The target is the GST N-terminal domain of S-crystallin 3 from Enteroctopus dofleini.

Target sequence: PSYTLHYFNHRGRAEICRMLFAAAGVQYNDRRIESSEWNGMRNQMPCNMMPMLELDNRTQIPQSMAMARYLAREFGYHG

Starting minibinder: SREEMVEQWRIINGLAMKRGNPATALQAFRFFRFSLRGDPAARRTIRATIRTLRRLRRQGRASPDALRLLAEFEAVS

In silico complex, binder last:
């Protein structure tokens, strides 16, 4: 599946997600949302749900911990 | 929370080591190290990873980043 990481001014949390992809060697789309762009997007994405991982145009996974657990399972790491 | 930071680190470290990517494991340790200080779960994971890194070194299979990670983990364990 394709992965797109959306984030807005959450540099620390977004970095965690980027390290997950790097650890697995998986390509992803890295989409930083600027303040001016965010004002036009508010109705499409909840502000408090950033960073957000999007899969194949459908599933959205907010929260860095849920993201980490999901990606770990997808990349074959079970603990 | 600190517990979440430690668990996120543990996941990244484990995946990086499973995939043979010590460069990312090193990056993760340096990013998280303040959160790991004094944490028993972090200490257990660091010690387990040290055993793996020492095995790689004995086998002549440790990259420069793996050796650097080993040195940094030993310094805090």
């Amino acid at each position: 599946p394709s992965y797109t990481l959306h984030y807005f001014n959450h540099r620390g949390r977004a970095e965690i997600c980027r390290m997950l992809f790097a650890a697995a060697g998986v390509q992803y789309n890295d989409r930083r949302i600027e303040s001016s762009e965010w004002n036009g997007m508010r109705n499409q994405m909840p502000c408090n749900m950033m960073p957000m991982l999007e899969l194949d145009n459908r599933t959205q996974i907010p929260q860095s911990m849920a993201m980490a657990r999901y990606l770990a399972r997808e990349f074959g790491y079970h603990g | 929370s600190r517990e979440e930071m430690v668990e996120q680190w543990r996941i990244i470290n484990g995946l990086a080591m499973k995939r043979g990517n010590p460069a990312t494991a090193l990056q993760a340790f340096r990013f998280f190290r303040f959160s790991l200080r004094g944490d028993p779960a972090a200490r257990r994971t660091i010690r387990a990873t040290i055993r793996t890194l020492r095995r790689l070194r004995r086998q002549g299979r440790a990259s420069p980043d793996a050796l650097r990670l080993l040195a940094e983990f030993e310094a805090v364990s």

All structures and binding outcomes here are computed predictions, and none comes from an assay.

## A28M

Binder A28, in helix 2, only grazes target M19. Per the model, A28M probably lowers affinity sharply relative to the starting design, and it is dropped. No reliable binding pose emerges, perhaps because there is too little room for methionine.

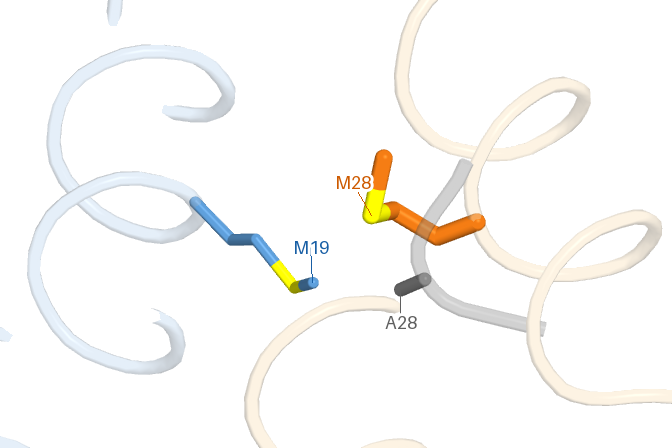
A28M beside target M19, with the old side chain gray, the new one orange and the target blue. The close-ups each come from a single predicted structure, whose polar contacts are dashed; the discussion ignores those that don't recur across predictions.

## E4W

Binder E4, in helix 1, brushes target M65. Engineered into the starting design, E4W tightens predicted binding and gives the best design so far. W4 rests on target I16, M65 and A68, while binder E7 and Q8 lose M65. An indole likely suits this nonpolar patch better than a carboxylate.

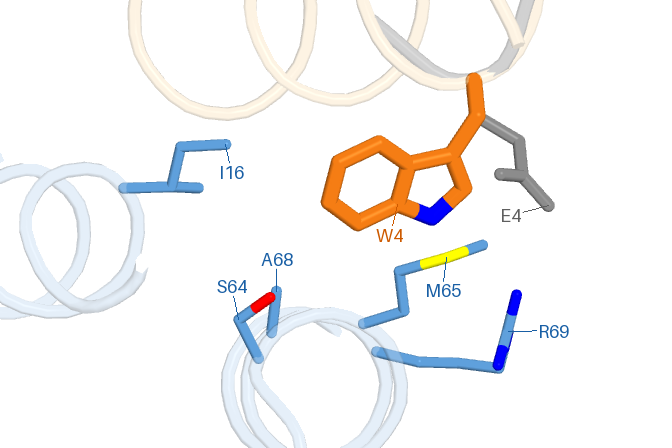
E4W near target I16, M65 and A68, with the old binder overlaid on the new pose.

## T24Y

Binder T24, in helix 2, sits against target A22 and A23. Introduced into the best design so far, T24Y is a predicted setback for binding and is dropped. Y24 adds target M19, but binder N21 loses its hydrogen bond to A22, and binder A16 and Q27 lose packing. The ring may crowd its neighbors.

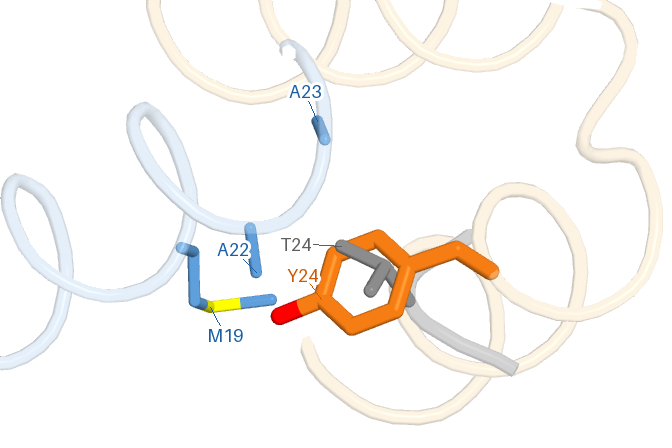
T24Y with target M19, A22 and A23.

## L15W

Binder L15, in helix 1, contacts target A23 and F75. When L15W is introduced, the modelled complex is much weaker, so leucine stays. The variant cannot be placed reliably, suggesting that tryptophan is too bulky here.

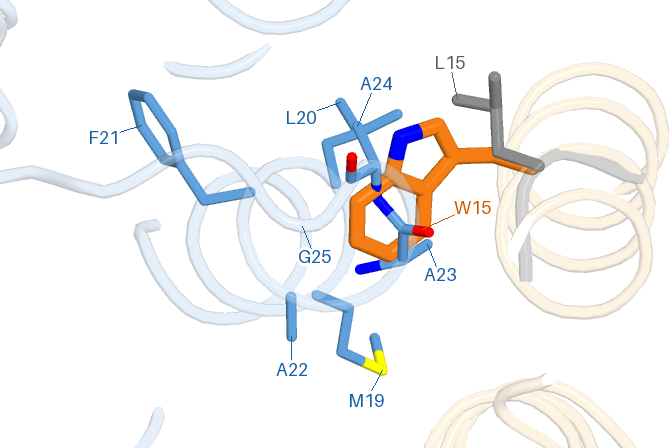
L15W overlaid on the earlier pose, beside target M19 through G25.

## F32H

Binder F32, in helix 2, covers target I16 and M19. Per the model, F32H probably lowers affinity, and it is dropped. H32 only skims both residues, and binder W4 and F31 lose I16. A smaller, more polar ring seems a poor match for these hydrophobic side chains.

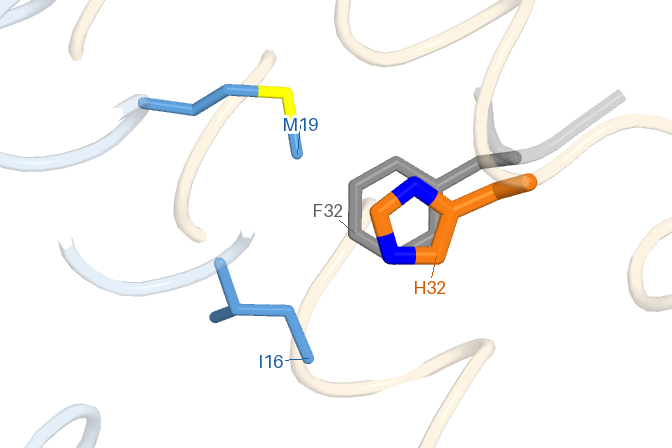
F32H with target I16 and M19.

## Q27E

Binder Q27, in helix 2, hydrogen-bonds to target E15 and leans on M19. Engineered into the best design so far, Q27E roughly preserves predicted binding and is not adopted. E27 retains M19 but trades the hydrogen bond for a like charge near E15. The contacts do not explain why this costs so little.

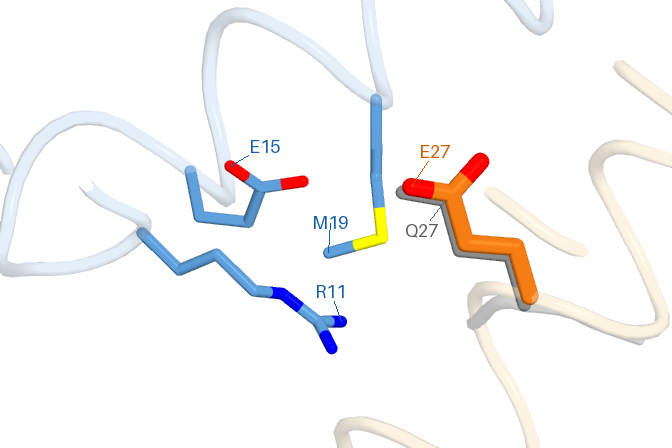
Q27E with target R11, E15 and M19.

## I11F and F31Y

Binder I11, in helix 1, touches target A72 and Y77, while binder F31, in helix 2, touches target E15, I16 and M19. Introduced together, I11F and F31Y are a predicted improvement for binding, and both carry forward. F11 adds target L20, F75 and G76, whereas Y31 keeps the same partners. Fuller packing at position 11 may be the reason, but neither mutation is tested alone.

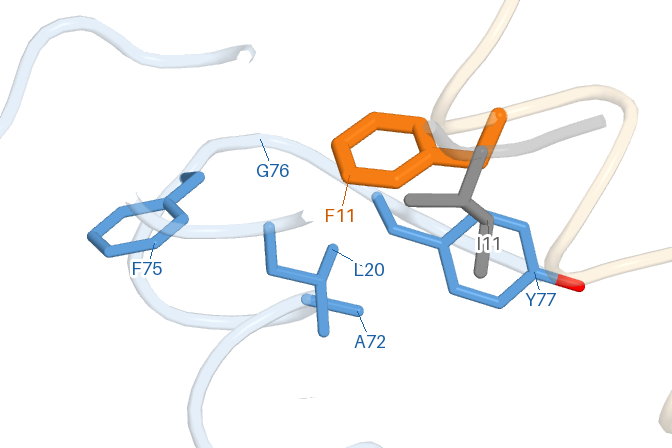
I11F among target L20, A72, F75, G76 and Y77.

## N21D

Binder N21, in the loop after helix 1, hydrogen-bonds to the backbone of target A22. When N21D is introduced, the computed complex is much weaker, so asparagine stays. The bond disappears, and binder T24 also loses A22. The amide probably donates to a backbone carbonyl, which aspartate cannot do.

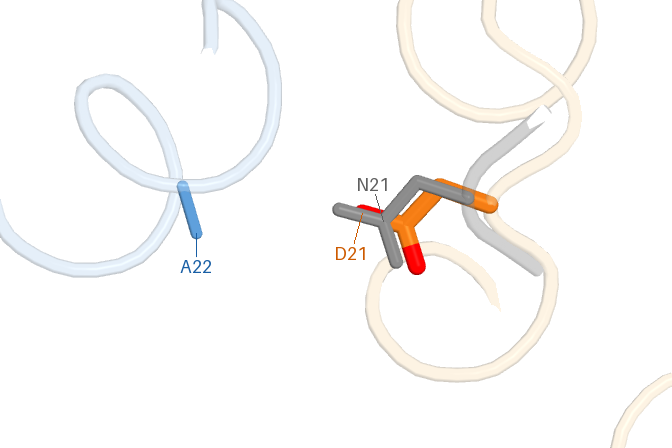
N21D beside target A22.

## R19Y

Binder R19, in helix 1, lies against target A24 and hydrogen-bonds to its backbone. Per the model, R19Y probably reduces affinity, and it is dropped. Y19 still touches A24 but bonds to the backbone of target F75 instead. Binder F11 loses target L20 and F75, which may outweigh the packing gained by binder Q8 and L15.

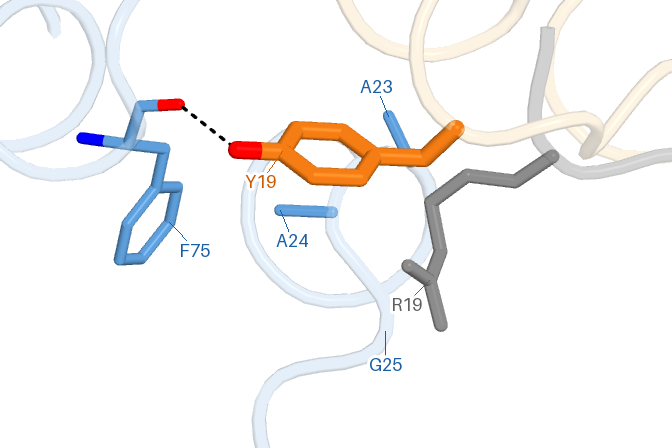
R19Y with target A23, A24, G25 and F75.

## Q8F, P22G and T52R

Binder Q8, in helix 1, grazes target A68, A72 and Y77; binder P22 (helix 2) and T52 (helix 3) make no lasting target contact. Engineered into the best design so far, Q8F, P22G and T52R tighten predicted binding, and all are kept. F8 nestles against target I16, M65, A68 and R69, while G22 and R52 stay off the interface. Added hydrophobic burial is a plausible cause, though no mutation is isolated.

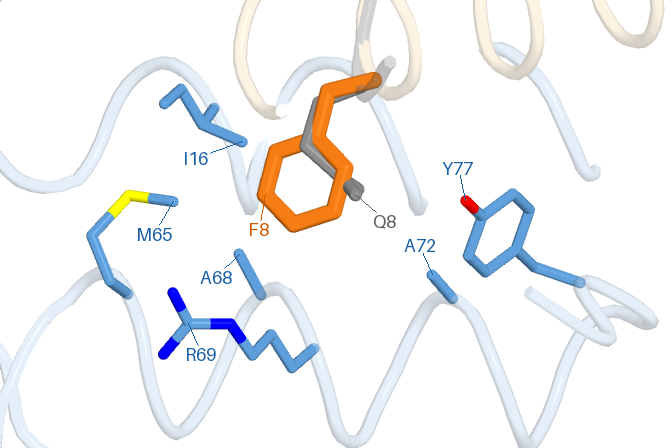
Q8F among target I16, M65, A68 and R69.

## P40A, F73L and S77A

Binder P40 (helix 3), F73 (helix 4) and S77 (the C-terminus) have no persistent target partners. Introduced into this binder, P40A, F73L and S77A are a neutral change for predicted binding and are not kept. The replacements also stay off the target, which likely explains the result, although binder W4 picks up target R69.

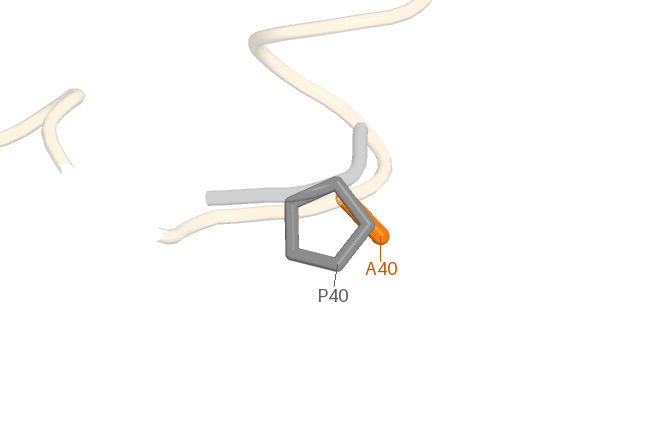
P40A, with no target residue close enough to draw.

## T49S

Binder T49, in helix 3, lies outside the interface. When T49S is introduced, the modelled complex is about as tight, and threonine stays. S49 does not engage the target either, so the lost methyl group presumably matters little.

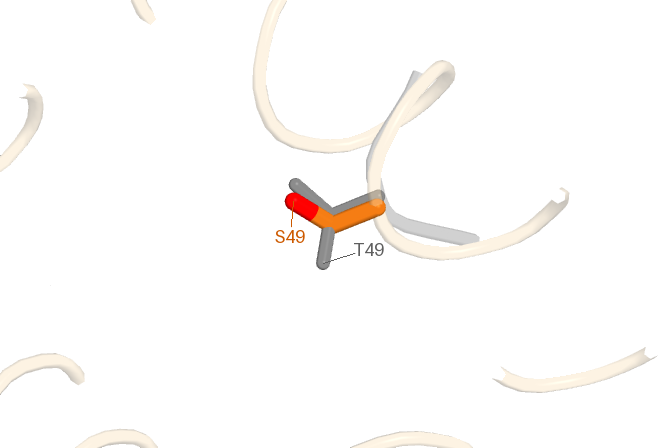
T49S, with no target residue in range.

## E7F, I12R and F32L

Binder E7, in helix 1, brushes target Y77. Binder I12, on the same helix, contacts target M19 and L20, and binder F32 contacts target I16. Per the model, E7F, I12R and F32L together probably lower affinity greatly, and all are dropped. No dependable pose is found. Burying arginine's charge against hydrophobic residues is a likely problem, but either other mutation could contribute.

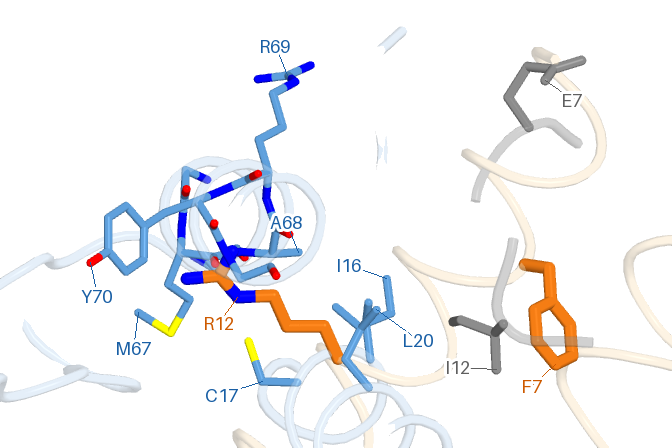
I12R and E7F overlaid on the earlier pose, near target I16, L20 and A68.

## E7V

Binder E7 makes only glancing contact with target Y77. Engineered into the best design so far, E7V tightens predicted binding and carries forward. V7 settles against Y77, and binder W4, M5 and F32 gain target R69, I16 and M19, respectively. A compact nonpolar side chain probably suits the tyrosine ring better than glutamate.

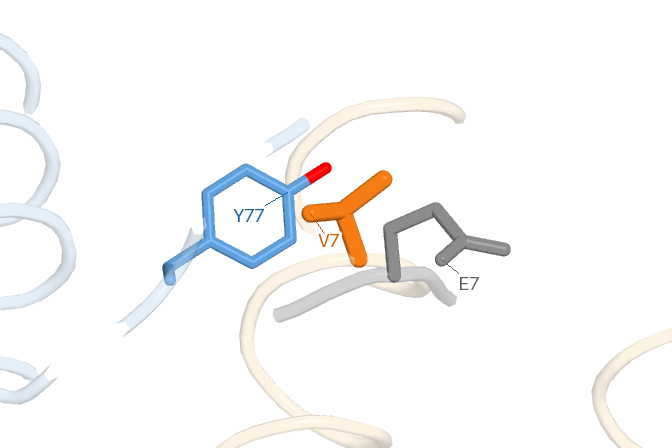
E7V beside target Y77.

## F8L

Binder F8 spans target I16, M65, A68 and R69. Introduced into this binder, F8L is about neutral for predicted binding, so phenylalanine stays. L8 contacts target I16 and L20, while binder W4 gains target M65 and Y77. With this repacking, an aromatic ring appears dispensable at position 8.

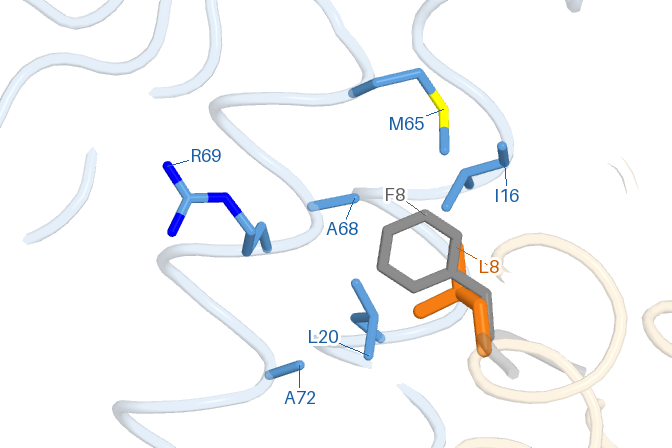
F8L among target I16, L20, M65, A68 and R69.

## A16L and Y31L

Binder A16, in helix 1, meets target A23, and binder Y31 covers target E15, I16 and M19. When A16L and Y31L are introduced, the predicted complex is far weaker, and neither is kept. The pose is too uncertain to read contacts from. Crowding at position 16, loss of the ring at 31, or both could be responsible.

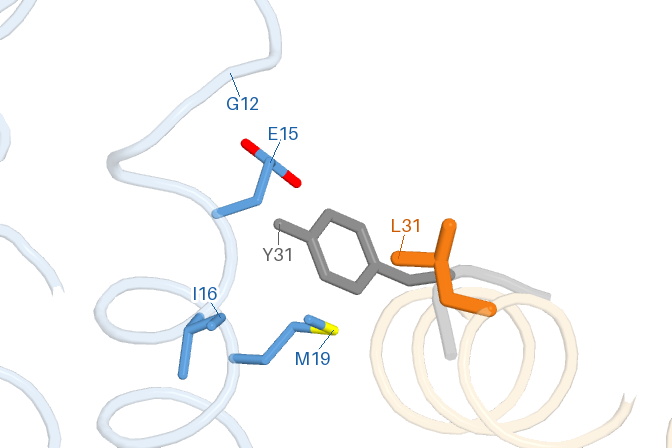
Y31L overlaid on the earlier pose, with target G12, E15, I16 and M19.

## F32W

Binder F32 rests on target I16 and M19. Per the model, F32W probably causes a large loss of affinity, and it is dropped. The binder shifts, W32 finds no stable partner, and binder M5, R19 and Y31 each lose a target contact. Taken with F32H, this suggests a site that needs a nonpolar side chain but cannot fit an indole.

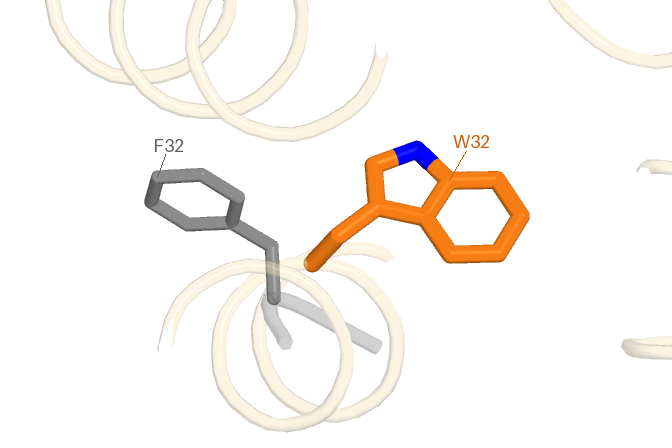
F32W with the old binder overlaid on the new pose and no target residue close enough to draw.

## Final design

The best design overall carries E4W, E7V, Q8F, I11F, P22G, F31Y and T52R. It is predicted to bind far better than the starting design, with a confidently modelled interface.

Final sequence: SREWMVVFWRFINGLAMKRGNGATALQAFRYFRFSLRGDPAARRTIRATIRRLRRLRRQGRASPDALRLLAEFEAVS

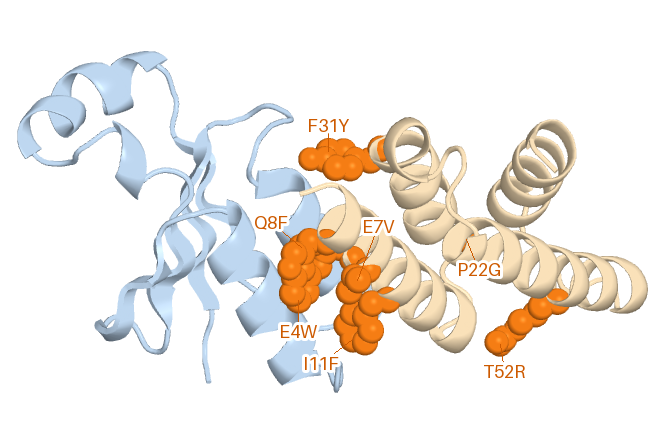
The final complex, with the target pale blue, the binder pale orange and the mutated side chains as orange spheres.

## What the target wants

The predictions favor a hydrophobic face on binder helix 1, covering target I16, L20, M65, A68, A72 and Y77. That means tryptophan at 4 and valine at 7 rather than glutamate, phenylalanine or leucine at 8, and probably phenylalanine at 11, alongside I12 and L15. On helix 2, they favor phenylalanine at 32 and probably an aromatic ring at 31, both over target I16 and M19.

Among the binder's polar residues, the predictions favor N21 for its hydrogen bond to the backbone of target A22, and R19 over tyrosine beside target A24. Binder position 27 tolerates glutamate, and variants altered only away from the interface make little difference.

They argue against extra bulk at binder positions 15, 24, 28 and 32, histidine at 32 and aspartate at 21. A charge at 12 and a larger residue at 16 are also suspect, though each appears only in combination with other mutations.